# Designing a nanobody against a DUF971 protein

The target is a DUF971 domain-containing protein from Verrucomicrobiaceae.

Target sequence: MIHAPCMASAFAQATVIGNELAIAFADGEELYLPLPMLRRACPCASCQGEPDALGRVVKPVVELGPRAFDLVKIDPIGGYALQFGWGDGHATGLYSFDYLRQLSLLGE

Starting nanobody, numbered sequentially along the chain: QLQLVESGGGLVQAGGSLRLSCTASGSANIMGWFRQGPGKEREFVAYIFSIDDYTYYADSVKGRFTISRDNAKNTLYLQMNSLKSEDTAVYYCAAINFRYNSPTVWGKGTRVTVSS

Modelled complex:
């Protein structure tokens, strides 16, 4: 029995197609994620805020102009995540492949 | 740990309305509603982003359902109007990206039955 449970497949490439990011993994899995959804889902503290000592999160003021949805840079990080650079200069979000797979469960 | 508690499900006649609520013990980047009808796979219904409150709907509910939230109460709502028998399902509240690299958190679900 040679098929052990699959380890997370390695990232192969990511390509922007129209208004979506297509992500391919070495085992042939593909994700298709709309760029506006990716930007709104940015997990960084500047976008989502951090909890204070009482566990409360103060929602930051974030302005999403038109260039906020232009994906201009994709950096693979440590085999487990992608870091995106956006057309408005925002580049602080680190999206794990597990997170990207969770996002792919949302419809279009 | 984030906890999600749904309420508001019940029996309603076709053409009627129902409002579901989901009280969260904290905040999440994306909150939404999913449903699972008899013999069907779980499907998304609607979601809302915390960053700008932008909303997105499945085509099957667009124009009939409205997602909203009350940040002061950490409560997510689903207003369901013009209900159809096809809307019969268990409805689940979900929170995505609660913390870095955390799995999606699901409520226990609330049942909606639409009769003709």
């Amino acid at each position: 029995m040679i098929h052990a449970p699959c380890m997370a497949s390695a990232f192969a490439q990511a390509t922007v197609i129209g208004n979506e990011l297509a992500i391919a993994f070495a085992d042939g899995e593909e994700l298709y994620l709309p760029l506006p959804m990716l930007r709104r889902a940015c997990p960084c503290a500047s976008c989502q805020g951090e909890p204070d000592a009482l566990g409360r999160v103060v929602k930051p003021v974030v302005e999403l102009g038109p260039r906020a949805f232009d994906l201009v840079k994709i950096d693979p990080i440590g085999g487990y995540a992608l870091q995106f650079g956006w057309g408005d200069g925002h580049a602080t979000g680190l999206y794990s492949f597990d997170y990207l797979r969770q996002l792919s469960l949302l419809g279009e | 740990q984030l906890q999600l508690v749904e309420s508001g499900g019940g029996l309603v006649q076709a053409g009627g309305s129902l409002r579901l609520s989901c009280t969260a013990s904290g905040s999440a980047n994306i909150m939404g509603w999913f449903r699972q009808g008899p013999g069907k796979e779980r499907e998304f219904v609607a979601y809302i982003f915390s960053i700008d409150d932008y909303t997105y709907y499945a085509d099957s509910v667009k124009g009939r359902f409205t997602i909203s939230r009350d940040n002061a109460k950490n409560t997510l709502y689903l207003q369901m109007n013009s209900l159809k028998s096809e809307d019969t399902a268990v409805y689940y509240c979900a929170a995505i990206n609660f913390r870095y690299n955390s799995p999606t958190v699901w409520g226990k679900g609330t049942r909606v039955t639409v009769s003709s």

All structures and outcomes here are computed predictions about the interface, with no experiment behind them.

## 1. F98P

F98P is predicted to be harmless, ranking about level with the starting nanobody, which remains the working design. Binder F98 has no consistent partner, whereas proline rests against target P43 and Y99. These added contacts bring no clear benefit in this background.

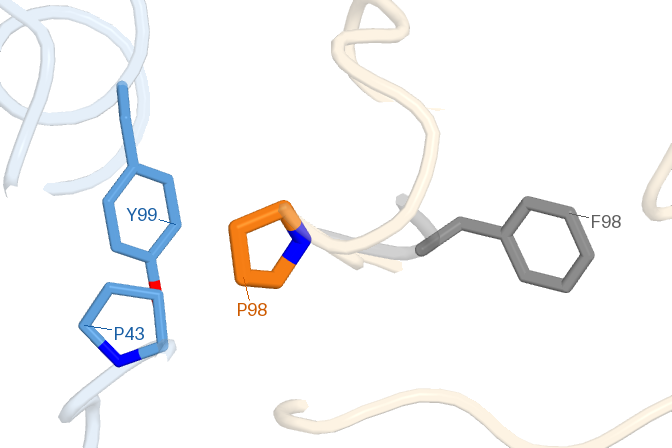
F98P near target P43 and Y99, with the old binder laid onto the new pose (old side chain gray, new one orange, target residues blue). Throughout, dashed lines are the polar contacts of just the one model drawn; the description keeps to bonds found in a majority of the models.

## 2. F49W and Y54Q

Together, F49W and Y54Q rank far lower and are dropped. Binder F49 lies against target M37, R40 and A41, and binder Y54 also leans on R40. After the mutations, the complex cannot be modelled reliably. Tryptophan may crowd this helical patch, or glutamine may withdraw useful aromatic cover from the arginine, but the design does not separate the two effects.

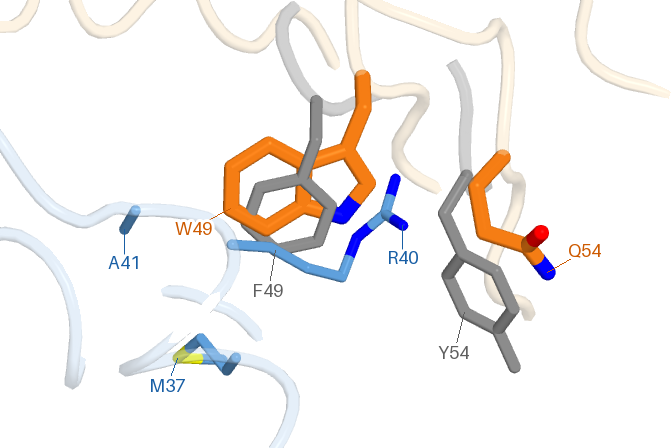
F49W and Y54Q with target M37, R40 and A41.

## 3. F49K

F49K is predicted to be very harmful. With the phenylalanine gone from target M37, R40 and A41, the nanobody finds no dependable placement. Lysine would bring a positive charge beside target R40 and remove a hydrophobic surface, either of which could account for the loss.

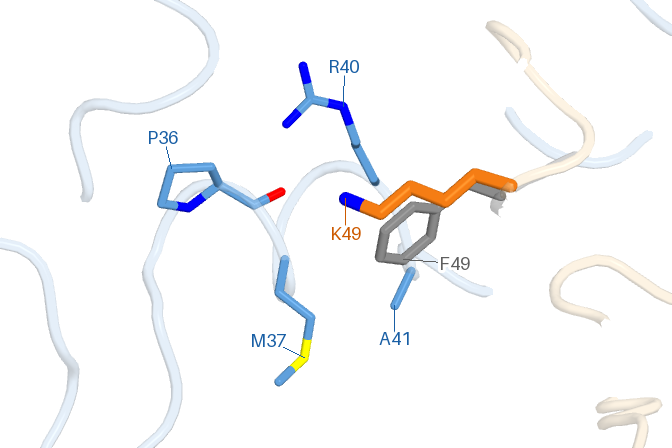
F49K laid onto the earlier design's pose, beside target P36, M37, R40 and A41.

## 4. I51F and R99L

The design carrying I51F and R99L ranks lower and is set aside. At binder position 51, phenylalanine meets target R40, C47, V62 and L64, just as isoleucine does. Binder L99 gives up the contact that arginine makes with target P51, and binder F44 loses target G107. Either a poorer fit of the ring or the missing arginine could be responsible.

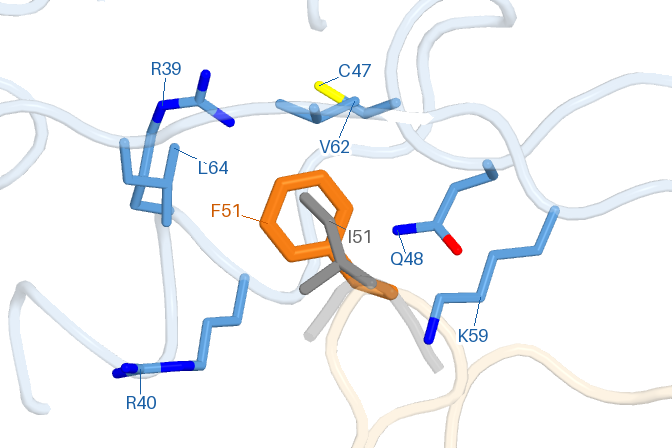
I51F among target R39, R40, C47, Q48, K59, V62 and L64.

## 5. F49I

F49I is predicted to be helpful and enters the working design. Isoleucine keeps the contact with target R40 but gives up M37 and A41. Meanwhile, binder I30 reaches target A41, and binder N29 gains a hydrogen bond to target Q48. A smaller hydrophobic side chain seems to let the neighboring loop settle against the target, even though it touches less itself.

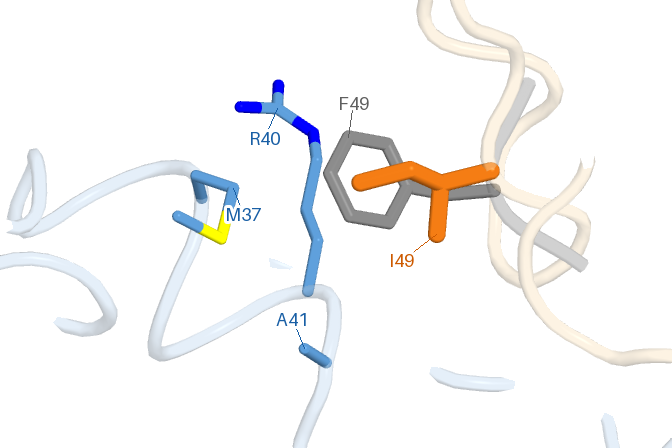
F49I beside target M37, R40 and A41.

## 6. I51E

With I51E, the design ranks far lower. Binder I51 nestles among target R40, C47 and V62, while the glutamate variant yields no trustworthy bound arrangement. Although glutamate could in principle pair with the arginine, burying a charge against cysteine and valine probably costs more than that pairing would return.

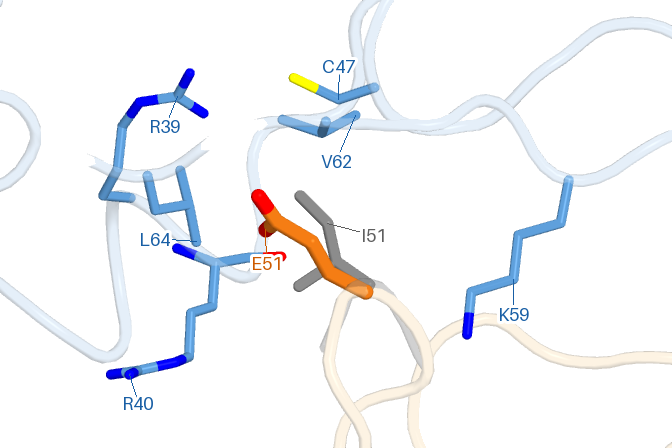
I51E laid onto the earlier design's pose, with target R39, R40, C47, K59, V62 and L64.

## 7. P103D

P103D is predicted to be harmless but offers no gain, so proline stays. Either side chain only grazes target Q102, which suggests an edge position where a charge is tolerated. Binder N29 loses its hydrogen bond to target Q48, and the backbone of binder S102 loses its bond to target Q102, without an evident cost.

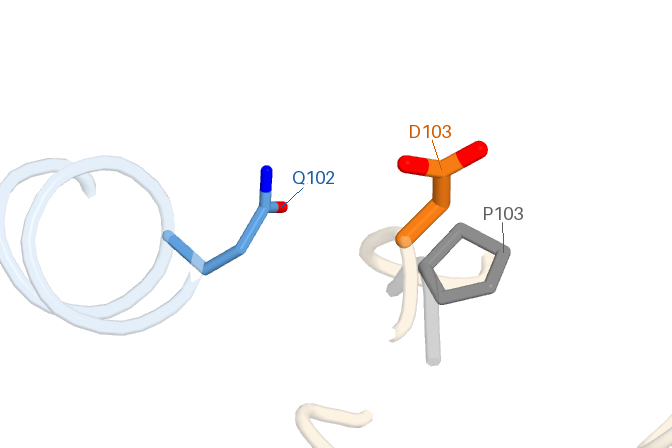
P103D next to target Q102.

## 8. I30F

I30F ranks lower than the working design. Binder I30 spans target A41 and L106, but phenylalanine keeps only L106. Binder F44 and Y47 also lose target L106, and binder F34 loses target L105. New contacts appear, including binder D52 with target L64 and a hydrogen bond from binder R99 to the backbone of target P43. They apparently fail to offset the disturbed packing around the target's C-terminal leucines.

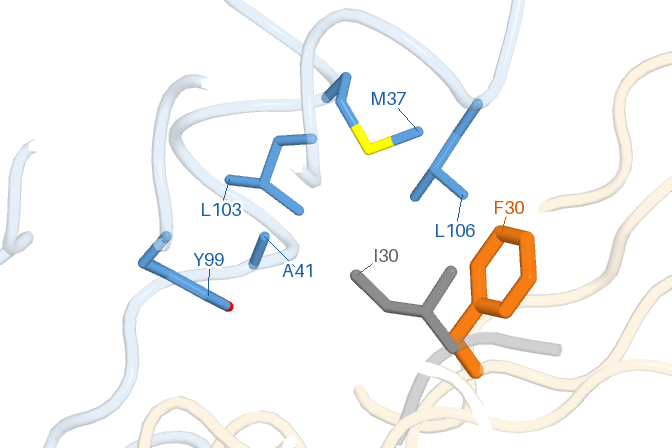
I30F with target M37, A41, Y99, L103 and L106.

## 9. I96H

The I96H mutation is predicted to be strongly harmful. Binder I96 fits against target Y99, Q102, L103 and L106, along a helix and just past its end, and histidine retains only Q102. Binder N29, I30 and I51 also lose packing contacts, despite gains at binder F34, F44 and F98. A flat, polar ring is likely a poor match for this largely hydrophobic surface.

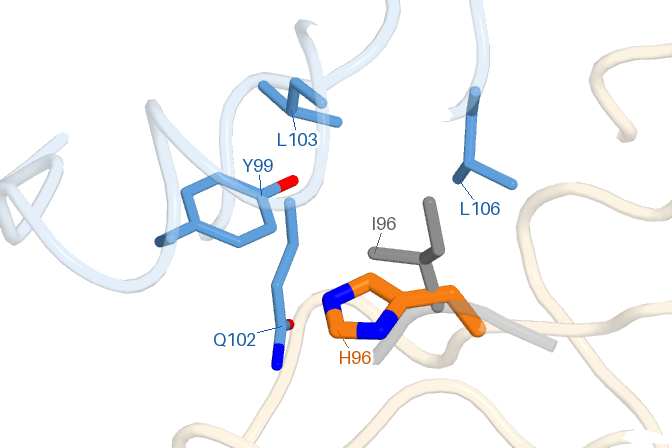
I96H facing target Y99, Q102, L103 and L106.

## 10. I30Q

I30Q ranks far lower, and isoleucine stays. The original side chain bridges target A41 and L106, whereas with glutamine the prediction settles on no convincing complex. Neither of those target side chains can hydrogen-bond to an amide. Taken with I30F, this suggests that the position needs both nonpolar character and modest size.

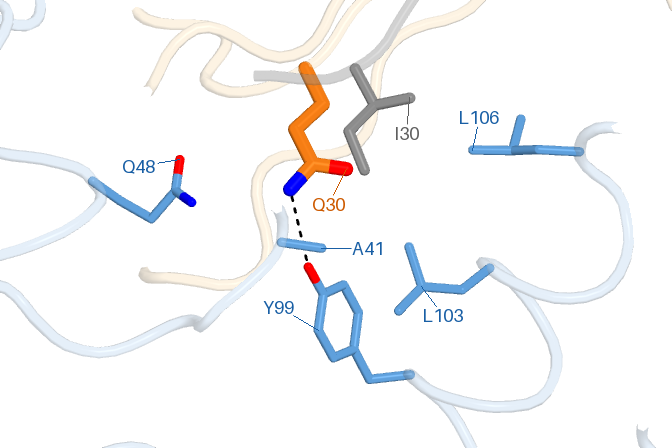
I30Q with target A41, Q48, Y99, L103 and L106.

## 11. S50R and N97R

Combining S50R and N97R is predicted to be helpful, and both join F49I in the working design. Binder S50 hydrogen-bonds through its backbone to target K59. Arginine instead bonds to the backbone of target Q48 and lies along target V57. Binder position 97 goes from having no regular partner to brushing target Y99. The contacts hint that the longer reach at position 50 matters more, but neither mutation is tested alone.

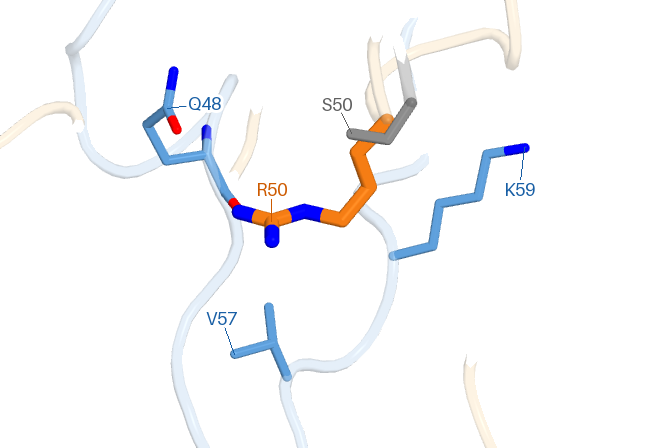
S50R near target Q48, V57 and K59.

## 12. I49F

The reversal I49F ranks lower, so isoleucine remains. Phenylalanine adds target M37 to the contact with R40, and binder N29 gains a hydrogen bond to target Y99, but binder I30 loses target A41. This mirrors design 5 and supports the idea that the smaller residue leaves room for I30 to engage.

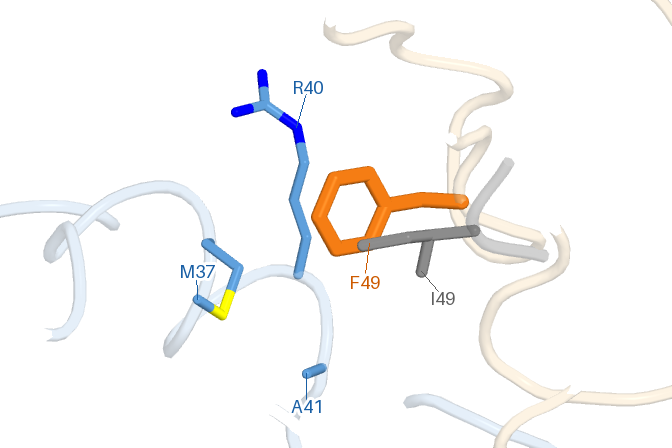
I49F against target M37, R40 and A41.

## 13. Y47N

Y47N is predicted to be very harmful. Both tyrosine and asparagine touch target L106, although a small amide presumably covers a leucine less well than an aromatic ring does. Farther away, binder I30 loses target A41, and binder D53 loses its salt bridge to target K59. That lysine now bonds to the backbone of binder R50 and I51, suggesting a wider shift in the interface.

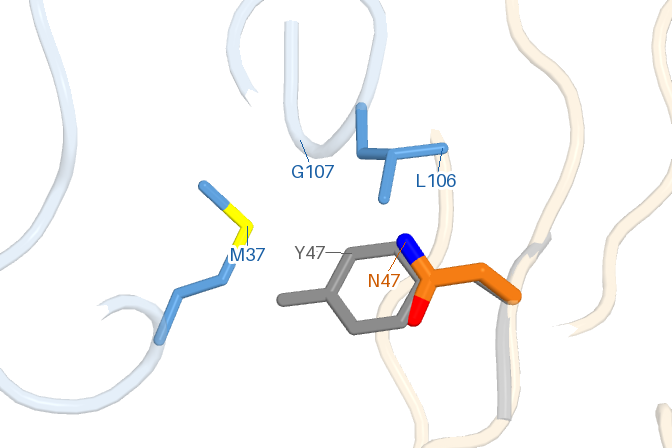
Y47N beside target M37, L106 and G107.

## 14. I49F and R50L

Pairing I49F with R50L gives a design that ranks far lower. Binder F49 again covers target M37, R40 and A41. Leucine at position 50 meets target P60, giving up the arginine's contact with target V57 and its hydrogen bond to the Q48 backbone. Since I49F alone costs less in design 12, the extra loss points to R50L, whose new side chain cannot donate a hydrogen bond.

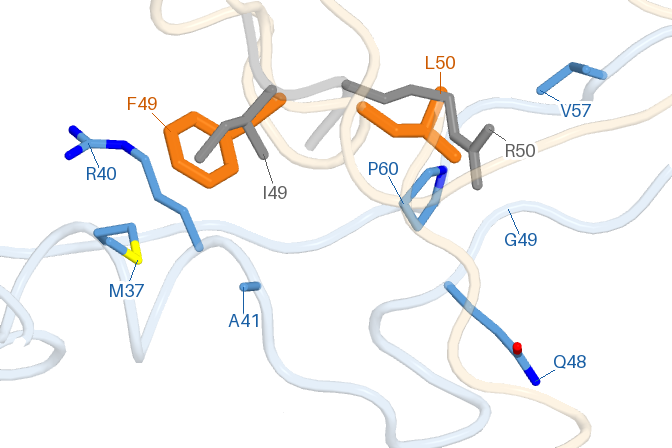
R50L and I49F with target M37, R40, A41, Q48, G49, V57 and P60.

## 15. I51Y

I51Y is predicted to be highly harmful. Binder I51 sits among target R40, C47, V62 and L64. Tyrosine trades R40 for target P60 and adds a hydrogen bond to the V62 backbone, while binder I30 loses target A41. The larger ring may push the nanobody out of its preferred seating, a cost the new bond does not repay.

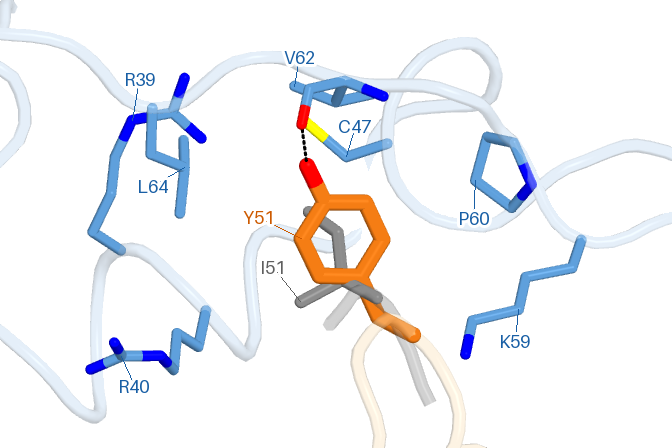
I51Y among target R39, R40, C47, K59, P60, V62 and L64.

## 16. D53G

D53G ranks lower and is not kept. Binder D53 forms a salt bridge with target K59, whereas glycine makes no lasting contact, and binder I51 also slips off target L64. Losing the charge pair is the simplest explanation, though glycine may also loosen the loop.

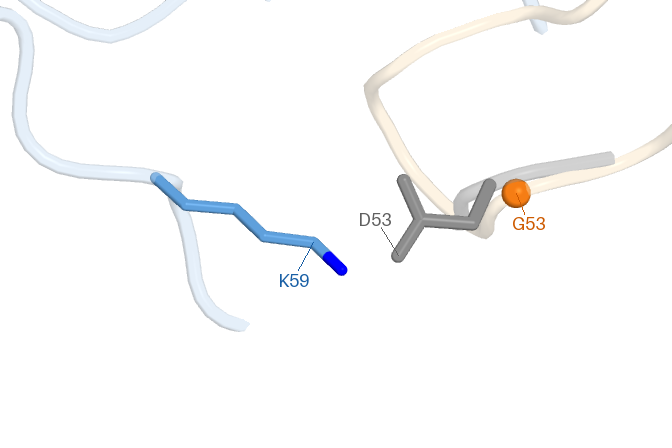
D53G next to target K59.

## 17. F98P

Made on the current working design, F98P ranks higher and is kept. Binder F98 now touches target P43, and proline extends this to target Q48 and Y99. Its compact ring may fit this spot better while stiffening the loop. The same mutation is neutral in design 1, so its value seems to depend on the mutations adopted since, though the contacts do not show which.

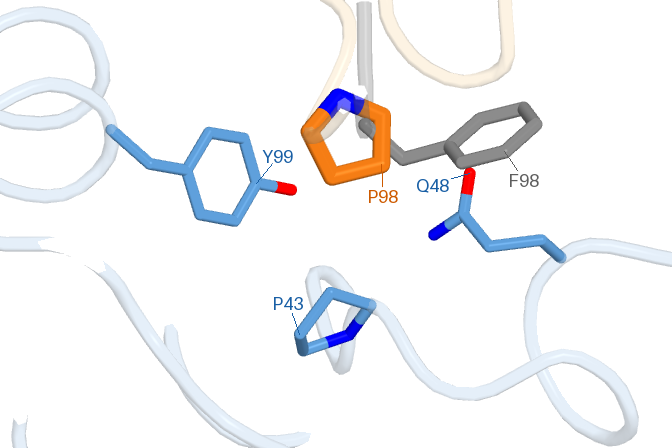
F98P with target P43, Q48 and Y99.

## The final design

The best design carries F49I, S50R, N97R and F98P. It ranks far higher than the starting nanobody, and its interface is predicted with confidence.

Final sequence: QLQLVESGGGLVQAGGSLRLSCTASGSANIMGWFRQGPGKEREFVAYIIRIDDYTYYADSVKGRFTISRDNAKNTLYLQMNSLKSEDTAVYYCAAIRPRYNSPTVWGKGTRVTVSS

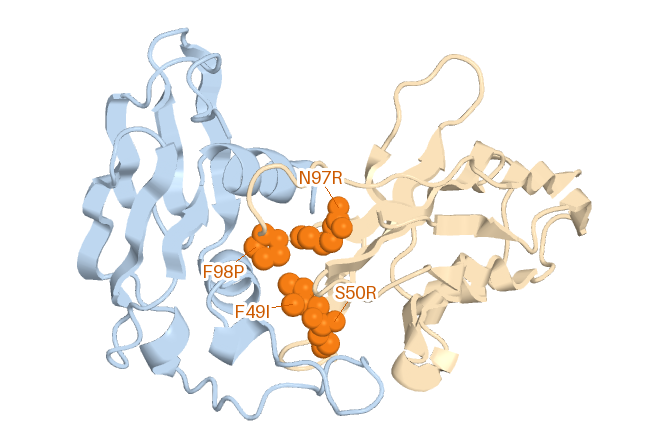
The whole final complex, with the target pale blue, the binder pale orange and the side chains that differ from the start as orange spheres.

## What this target wants from a binder

The predictions favor medium-sized, branched hydrophobic side chains at the center of the interface. Binder I30 spans target A41 and L106, and binder I49 rests on target R40. Binder I51 fills the patch around target C47, V62 and L64, while binder I96 covers target Y99, Q102, L103 and L106. An aromatic residue is preferred at binder position 47, where tyrosine meets target L106.

Around that center, the models favor polar residues with specific partners: binder R50 with the backbone of target Q48, and binder D53 with target K59. Binder D52 also pairs with target R40, though no mutation tests it. Proline at binder position 98 is predicted to help once the other retained mutations are present, and peripheral position 103 tolerates aspartate.

The predictions disfavor the polar or charged replacements tried at binder positions 30, 49, 51 and 96, as well as aromatic rings at 30, 49 and 51. A larger side chain can add local contacts and still rank lower, so each mutation is best judged by what happens across the whole interface.